Substitutions in a minibinder against a DUF488 family protein

The target was a DUF488 family protein from Actinomycetes.

Target sequence: MSTPKERNAEDVTADPPVVVERVYDHPTEGDGLRLFVDRLWPRGLRRDAFHFDDWAKDLAPSTELRHWYSHDVAAFSEFRERYVHELDSPTGRKAVARVQELAQGRPIVLLTATKDVSHSHAEVLAEYMLDRL

Starting minibinder sequence: NLSKEELLKKGLKEFEEELSYIMKNAPEKYRIEAIADAAYSLAFEYGLLDEFAEVLSKKEWKEKYPSGVLELYKERVKEKKQ

This is the structural model for those sequences.
């Protein structure tokens, strides 16, 4: 009974992905738009090691929200709600629309210095941009 | 327990270290924003937003960082208060 939905999901996979990588990791190959999405410039990365196309810090959580979250995994659900609220602001919506326009249908690679990617703002942002929640 | 003056000195020392790193490693087009955001993040962490603005406004400090940093820092502080 669920087979038609699975077939439709495979057909929709033609939409460009939004994926997350650490800025310190070797870049995956491809022609995607690479965006650094932290508010603070990454530490420990020499000038010749930068591999992003743009610093899209307007997509990053506010300094206040980042400090509040403080890597508390138990607070991740509330962090997601508050961060999505920031993204829904006029500034956040404009920033998302601009990078989607800049991508021109290419995949988007969100780069972060955060160690725990699965509980990072970058993961929330990827989900937000894909609108699959 | 550190006094407010001791916290300010500590925060400014950390800012000087970040400033040196950014000036050495960040592409020129990002330096002003990177430095202003580093200053704001440190000042916010220590609860010294206004005090950082006052110190960074002094001539001896203005010589350390690119033109435009202080103005952007002050914009961040103003946005928080709104």
């Amino acid at each position: 009974m669920s087979t038609p939905k699975e077939r439709n999901a495979e057909d929709v996979t033609a939409d460009p992905p939004v994926v997350v990588e650490r800025v310190y990791d070797h870049p995956t190959e491809g022609d995607g738009l690479r965006l650094f999405v932290d508010r603070l410039w990454p530490r420990g990365l020499r000038r010749d090691a930068f591999h992003f196309d743009d610093w899209a810090k307007d997509l990053a959580p506010s300094t206040e929200l980042r400090h509040w979250y403080s890597h508390d995994v138990a607070a991740f659900s509330e962090f997601r709600e508050r961060y999505v609220h920031e993204l829904d602001s006029p500034t956040g919506r404009k920033a998302v629309a601009r990078v989607q326009e800049l991508a021109q249908g290419r995949p988007i690679v969100l780069l972060t210095a955060t160690k725990d990617v699965s509980h990072s703002h970058a993961e929330v942002l990827a989900e937000y941009m894909l609108d699959r929640l | 327990n550190l006094s407010k003056e001791e916290l300010l000195k500590k925060g400014l020392k950390e800012f000087e270290e970040e400033l040196s790193y950014i000036m050495k490693n960040a592409p020129e087009k990002y330096r002003i924003e990177a430095i202003a955001d580093a200053a704001y993040s440190l000042a916010f962490e220590y609860g010294l937003l206004d005090e950082f603005a006052e110190v960074l406004s002094k001539k001896e400090w203005k010589e350390k960082y690119p033109s435009g940093v202080l103005e952007l820092y002050k914009e961040r502080v103003k946005e928080k208060k709104q």

All structures and effects on binding described here were computed rather than measured, and they may be mistaken.

The first variant made the substitutions Y21Q+K80L in the starting binder, the initial working design. Tyr21, in the binder's first helix, lay against target Trp41, Pro42 and Arg43 and hydrogen-bonded to that loop's backbone, while Lys80, in the fifth helix, touched target Glu64. The modelled interface deteriorated sharply, and the pair was discarded. No reliable pose emerged, so neither substitution could be blamed individually.

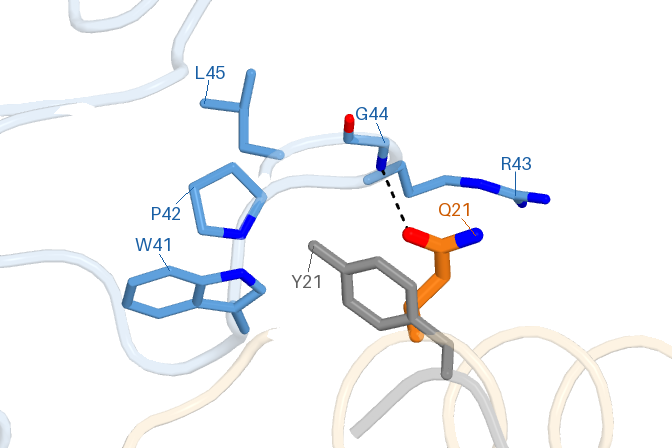
Y21Q is shown beside target Trp41 to Leu45, with the old side chain gray, the new one orange and target residues blue. The close-ups each come from a single predicted structure, whose polar contacts are dashed; only those that persist from model to model count as bonds in the text.

A34Q+A38S altered the second helix, where Ala34 rested against target Trp41 and Trp55 and Ala38 grazed target Leu40. A large deterioration of the modelled interface followed. Gln34 added contact with target Leu40 and a hydrogen bond to the target's Trp41 backbone, while Ser38 stayed marginal. Despite some gains elsewhere, binder Pro27, Tyr30 and Ser41 each lost packing, suggesting that the longer glutamine crowded a closely fitted patch.

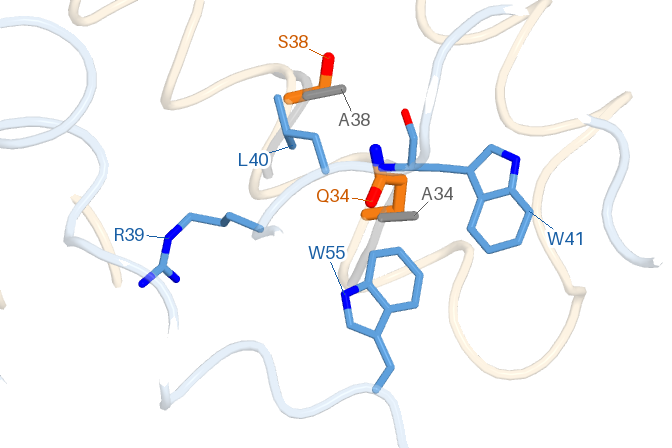
A34Q+A38S is shown with target Arg39, Leu40, Trp41 and Trp55.

In the same helix, E33Q+D37R replaced Glu33, which touched target Lys57, and Asp37, which formed a salt bridge with it. The modelled interface deteriorated severely, and the binder could not be placed with confidence. Removing both acids and introducing a positive charge near the lysine was a plausible cause.

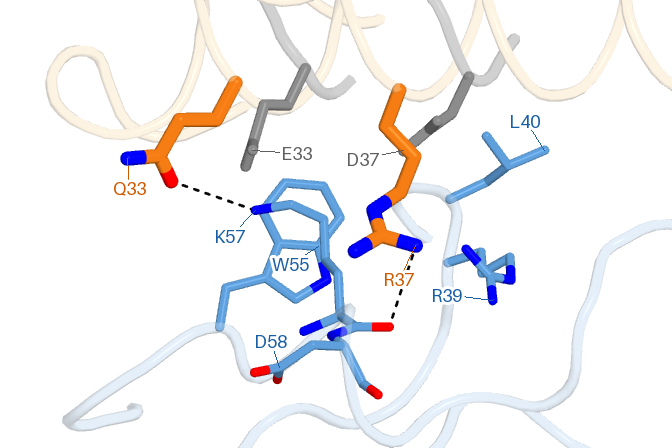
E33Q+D37R is shown with target Arg39, Trp55, Lys57 and Asp58.

Y30F+E33K+S41F also lay in the second helix. Tyr30 packed against target Trp41, Phe52 and Trp55, Glu33 met target Lys57, and Ser41 touched target Leu40 and hydrogen-bonded to target Arg66. Here the modelled interface deteriorated greatly. Phe30 kept the aromatic contacts, but Lys33 only grazed the target, and Phe41 retained the leucine contact without the hydrogen bond. Charge repulsion and the loss of a polar partner for target Arg66 may both have contributed.

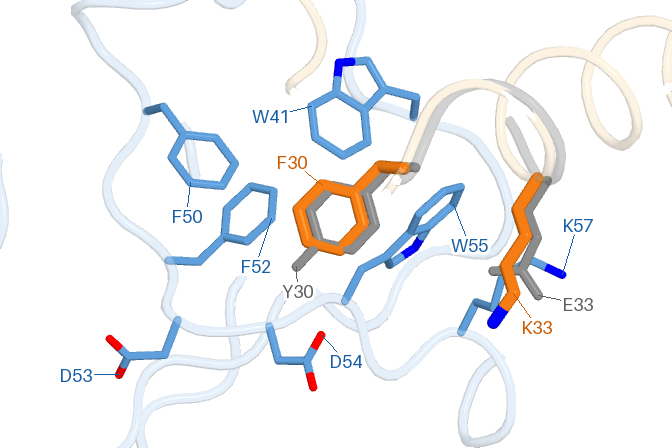
Y30F+E33K is shown with target Trp41, Phe50, Phe52, Trp55 and Lys57.

Y30N+E33K exchanged the ring lying against target Trp41, Phe52 and Trp55 for a small amide, and reversed the charge beside target Lys57. The result was a steep deterioration of the modelled interface, with no dependable pose. The recurrence of E33K pointed toward repulsion between lysines, although that substitution was not tested alone.

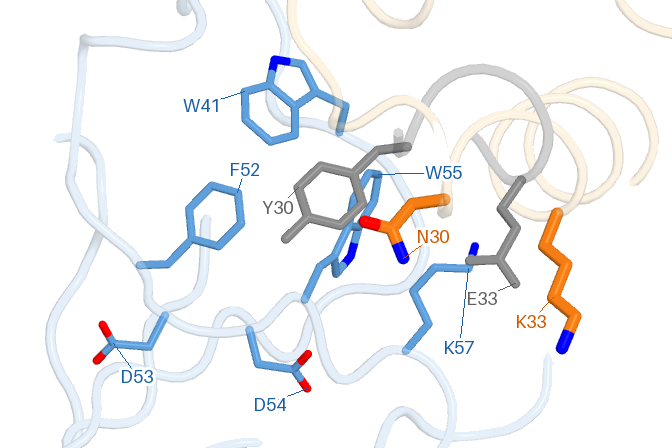
Y30N+E33K is shown with target Trp41, Phe52, Trp55 and Lys57.

In Y21W+A26Q+R76E, the residues replaced were Tyr21, bonded to the backbone of target Pro42, Gly44 and Leu45; Ala26, a loop residue touching target Trp41; and Arg76, in the fifth helix near the like charges of target Arg39 and Lys57. The modelled interface deteriorated markedly. No trustworthy pose was available to explain this, though added bulk around target Trp41 might have outweighed any relief of repulsion.

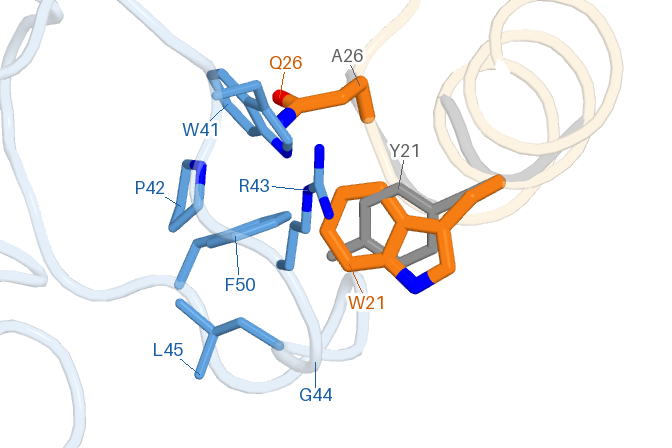
Y21W+A26Q is laid onto the earlier design's pose beside target Trp41 to Leu45 and Phe50.

E18W+Y40A removed the first helix's Glu18, salt-bridged to target Arg43, and the second helix's Tyr40, which lay against target Thr63 and hydrogen-bonded to target Glu64. The modelled interface deteriorated. Trp18 packed against target Leu40 and Arg43, but Ala40 made no lasting contact, and binder Phe44 lost touch with target Thr63 and Glu64. The new packing apparently could not repay what was lost.

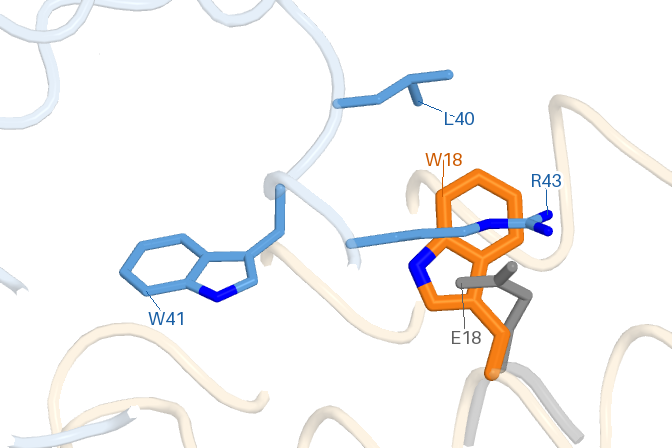
E18W is shown with target Leu40, Trp41 and Arg43.

P27Q+R76P+K80R changed the loop residue Pro27, which touched target Trp41 and Phe50, together with Arg76, near target Arg39 and Lys57, and Lys80, against target Glu64. The modelled interface was about as good as before, and the working design was retained. The binder sat differently, however, with Arg80 against target Arg43 and neither Gln27 nor Pro76 steadily engaged. The tie therefore said little about these positions in the original pose.

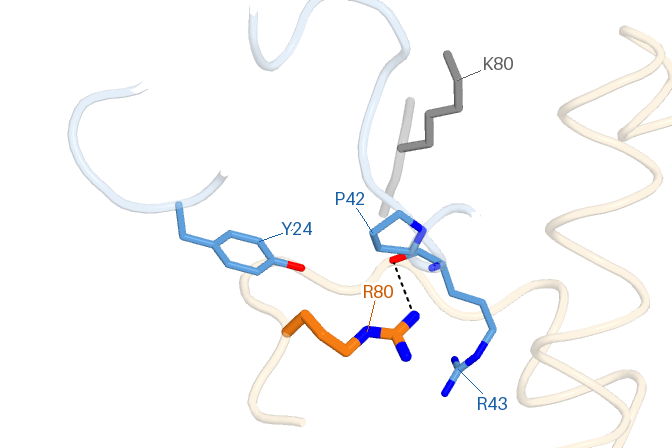
K80R is shown near target Tyr24, Pro42 and Arg43, with the old binder laid onto the variant's pose.

Y40T+K80D replaced Tyr40 and Lys80, both partners of target Glu64, the tyrosine also lying against target Thr63. This pair caused the modelled interface to deteriorate. Thr40 held no steady contact, and Asp80 only brushed target Thr63. As with alanine, a short side chain at binder position 40 probably lacked the necessary reach.

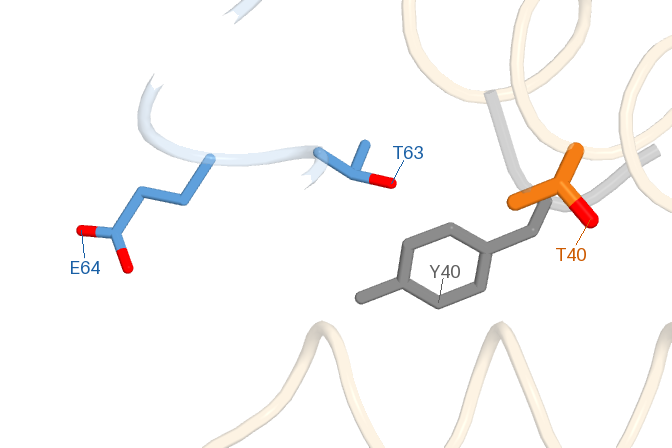
Y40T is shown with target Thr63 and Glu64.

N25E+F44H+K80Y involved the first helix's Asn25, which skimmed target Leu45 to Arg47 and Phe50; the second helix's Phe44, against target Thr63, Glu64 and His67; and Lys80, beside target Glu64. The modelled interface held roughly level, and the substitutions were not kept. Glu25 hydrogen-bonded to the backbone of target Arg47, His44 and Tyr80 both touched target Glu64, and His44 hydrogen-bonded to target His67. A polar ring thus seemed an adequate replacement for phenylalanine.

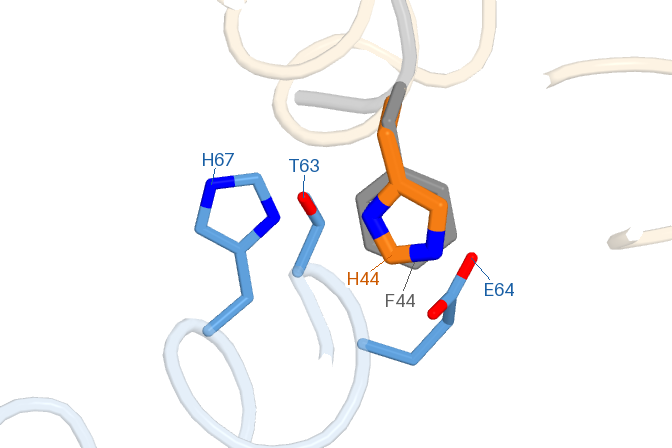
F44H is shown with target Thr63, Glu64 and His67.

With N25G+P27L+A38P, the binder gave up Asn25, lightly touching the target around Arg46; Pro27, against target Trp41 and Phe50; and Ala38, just reaching target Leu40. Deterioration of the modelled interface followed. In a changed pose, Pro38 met target Leu40, while Gly25 and Leu27 had no lasting partners. Glycine and proline both tend to destabilize helices, which may have contributed to the shift.

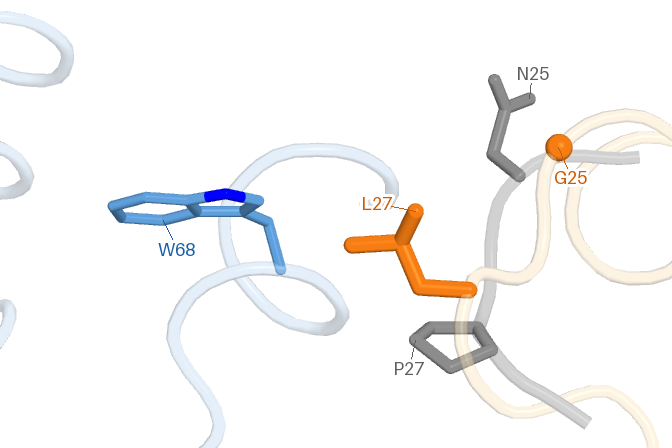
N25G+P27L is shown with target Trp68, the old binder laid onto the variant's pose.

N25F+F44N put a ring where Asn25 skimmed the target around Arg46, and removed the ring resting on target Thr63, Glu64 and His67. The modelled interface deteriorated drastically, leaving the binder's placement uncertain. Since histidine had been tolerated at position 44, losing a flat packing surface was one possible reason, but the bulk of Phe25 was another.

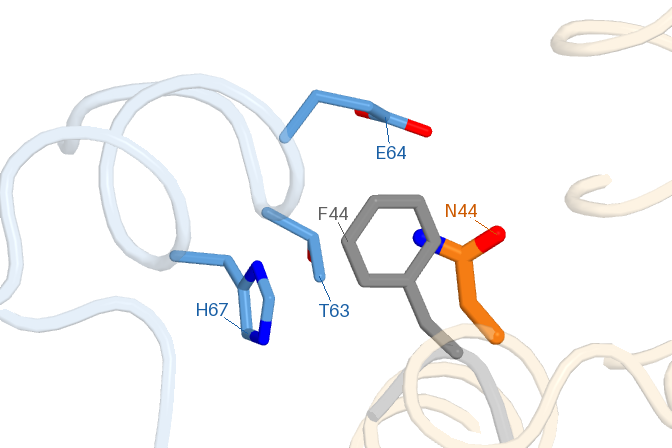
F44N is shown with target Thr63, Glu64 and His67.

Y30D+Y73F replaced Tyr30, set against target Trp41, Phe52 and Trp55, and the fifth helix's Tyr73, which had no steady partner. On balance the modelled interface neither improved nor deteriorated, so the working design stood. Asp30 touched target Trp55 and formed a salt bridge with target Lys57, while Phe73 remained unengaged. Binder Tyr21 lost its hydrogen bonds, but binder Asn25 and Pro27 picked up target Trp41 and Phe52, respectively. That repacking and the new charge pair probably compensated for the missing ring.

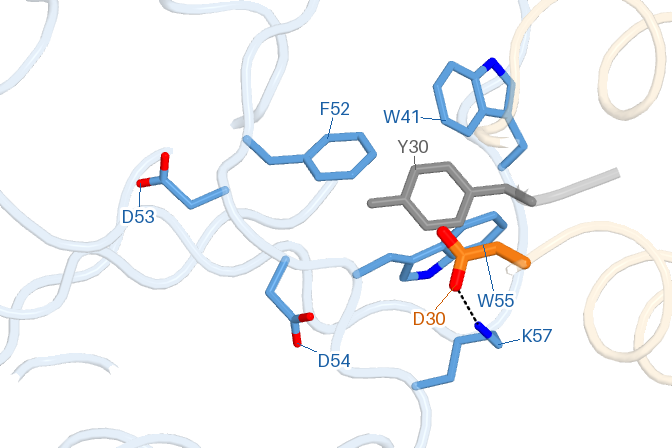
Y30D is shown with target Trp41, Phe52, Trp55 and Lys57.

E18D+Y30R+E33Q shortened the acid paired with target Arg43, replaced the tyrosine on the target's aromatic patch, and neutralized the acid beside target Lys57. Together they made the modelled interface deteriorate. Asp18 kept the salt bridge and Arg30 hydrogen-bonded to the backbone of target Trp55, but Gln33 scarcely reached the lysine and binder Tyr21 lost part of its hold. A more positive surface facing target Lys57 was again a likely liability.

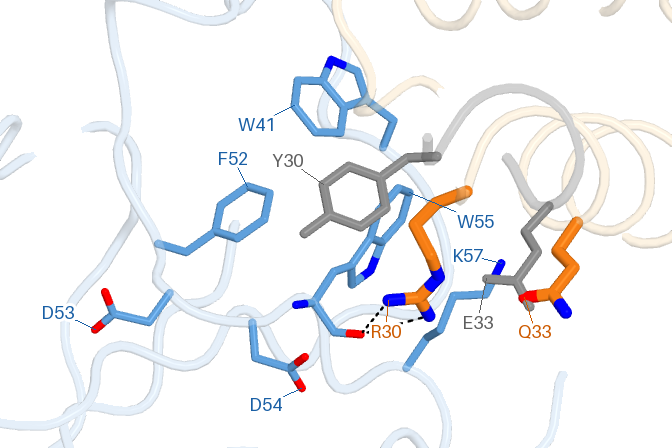
Y30R+E33Q is shown with target Trp41, Phe52, Trp55 and Lys57.

A26M+R31D+D37Y changed Ala26, against target Trp41; the second helix's Arg31, near the like charge of target Arg47; and Asp37, salt-bridged to target Lys57. The modelled interface suffered a large deterioration, and no credible pose was found. Crowding by the larger side chains or loss of the salt bridge could have been responsible.

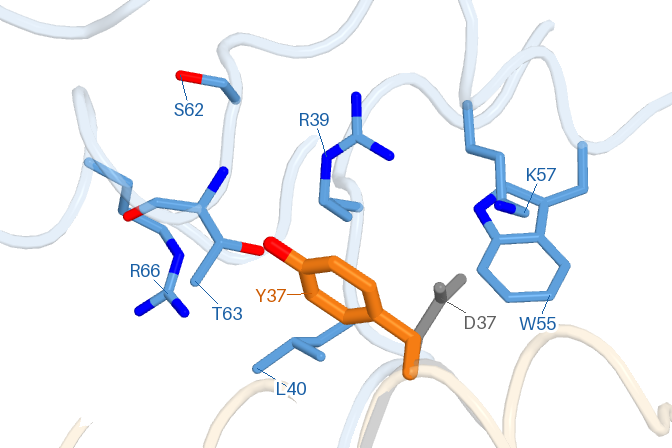
D37Y is laid onto the earlier design's pose near target Arg39, Leu40, Trp55, Lys57 and Arg66.

K24E+S41D placed acids at the first helix's Lys24, which had no steady contact, and at Ser41, which touched target Leu40 and hydrogen-bonded to target Arg66. The modelled interface improved, and this variant became the working design. Asp41 kept the leucine contact, formed a salt bridge with target Arg66 and hydrogen-bonded to target His67, while Glu24 just reached target Arg47. The contacts suggested that a compact acid suited the site beside Arg66, although the charge reversal at position 24 may also have helped.

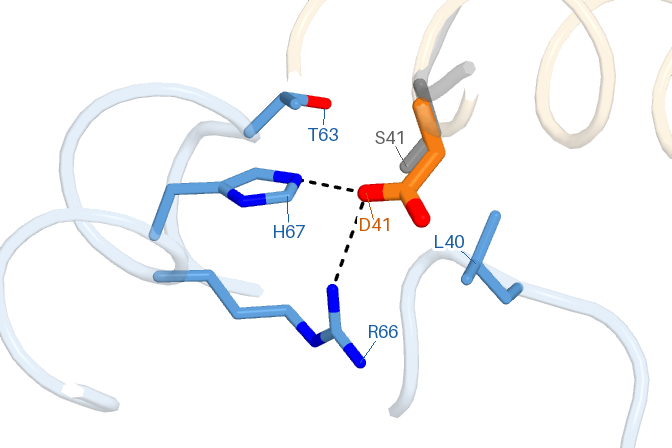
S41D is shown with target Leu40, Thr63, Arg66 and His67.

On that background, Y21Q+E33D+D37N replaced Tyr21, packed and hydrogen-bonded along target Trp41 to Leu45; Glu33, touching target Lys57; and Asp37, salt-bridged to that lysine. The modelled interface improved further, and all three substitutions were kept. Gln21 only brushed the target loop. Asp33 took over the salt bridge and packed against target Trp55, while Asn37 touched target Arg39 and hydrogen-bonded to its backbone. Binder Arg76 also no longer lay close to target Lys57. The gain plausibly came from adding a backbone bond while keeping the lysine paired, though no substitution was isolated. Tyrosine at position 21 was evidently dispensable in this setting.

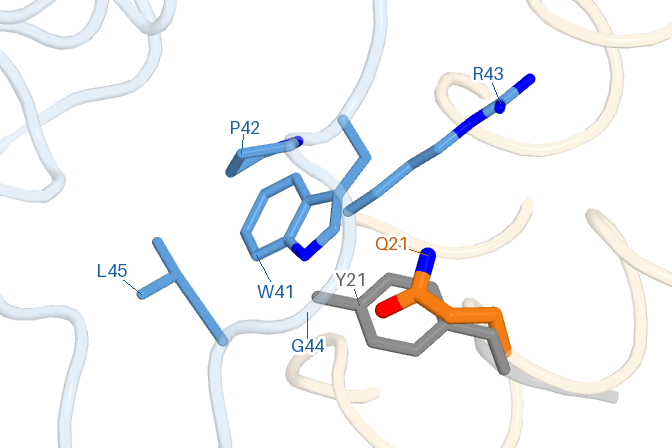
Y21Q is shown with target Trp41, Pro42, Arg43, Gly44 and Leu45.

The best design overall carried Y21Q+K24E+E33D+D37N+S41D. Its modelled interface was confidently predicted and greatly improved over the start.

Final sequence: NLSKEELLKKGLKEFEEELSQIMENAPEKYRIDAIANAAYDLAFEYGLLDEFAEVLSKKEWKEKYPSGVLELYKERVKEKKQ

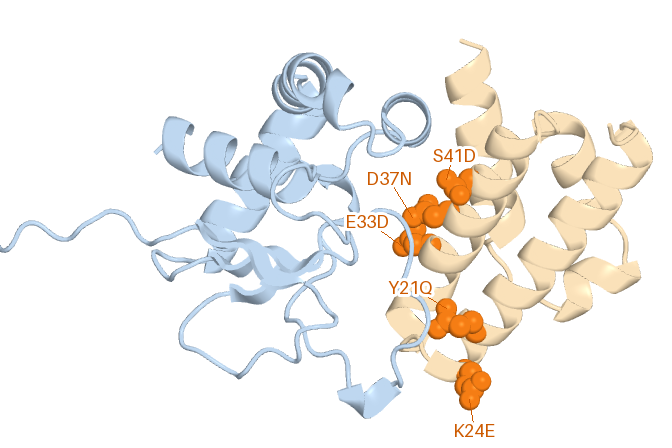
The whole final complex is shown with the target pale blue, the binder pale orange and side chains that differ from the start as orange spheres.

The predictions favored a binder whose second helix carried most of the interface and offered acids to the target's basic residues. Binder Asp33 paired with target Lys57, and binder Asp41 with target Arg66 and His67, while a neutral Asn37 between them bonded to the backbone of target Arg39. From the first helix, an acid at position 18 paired with target Arg43.

They also favored close packing around these polar contacts. Small residues, binder Ala26, Pro27 and Ala34, fitted the patch formed by target Trp41 and Trp55. Binder Tyr30 covered that patch too, although a variant with aspartate there did about as well. Along the target helix bearing Thr63, Glu64 and His67, the preferred partners were rings: tyrosine at binder position 40 and phenylalanine or histidine at 44.

The changes to avoid, by these predictions, were positive charge at binder positions 30, 33 or 37, loss of the acid at 33, bulk at 26, 34 or 41, and short side chains at 40 or 44. Because every variant combined substitutions, each of these preferences remained an inference about predicted binding.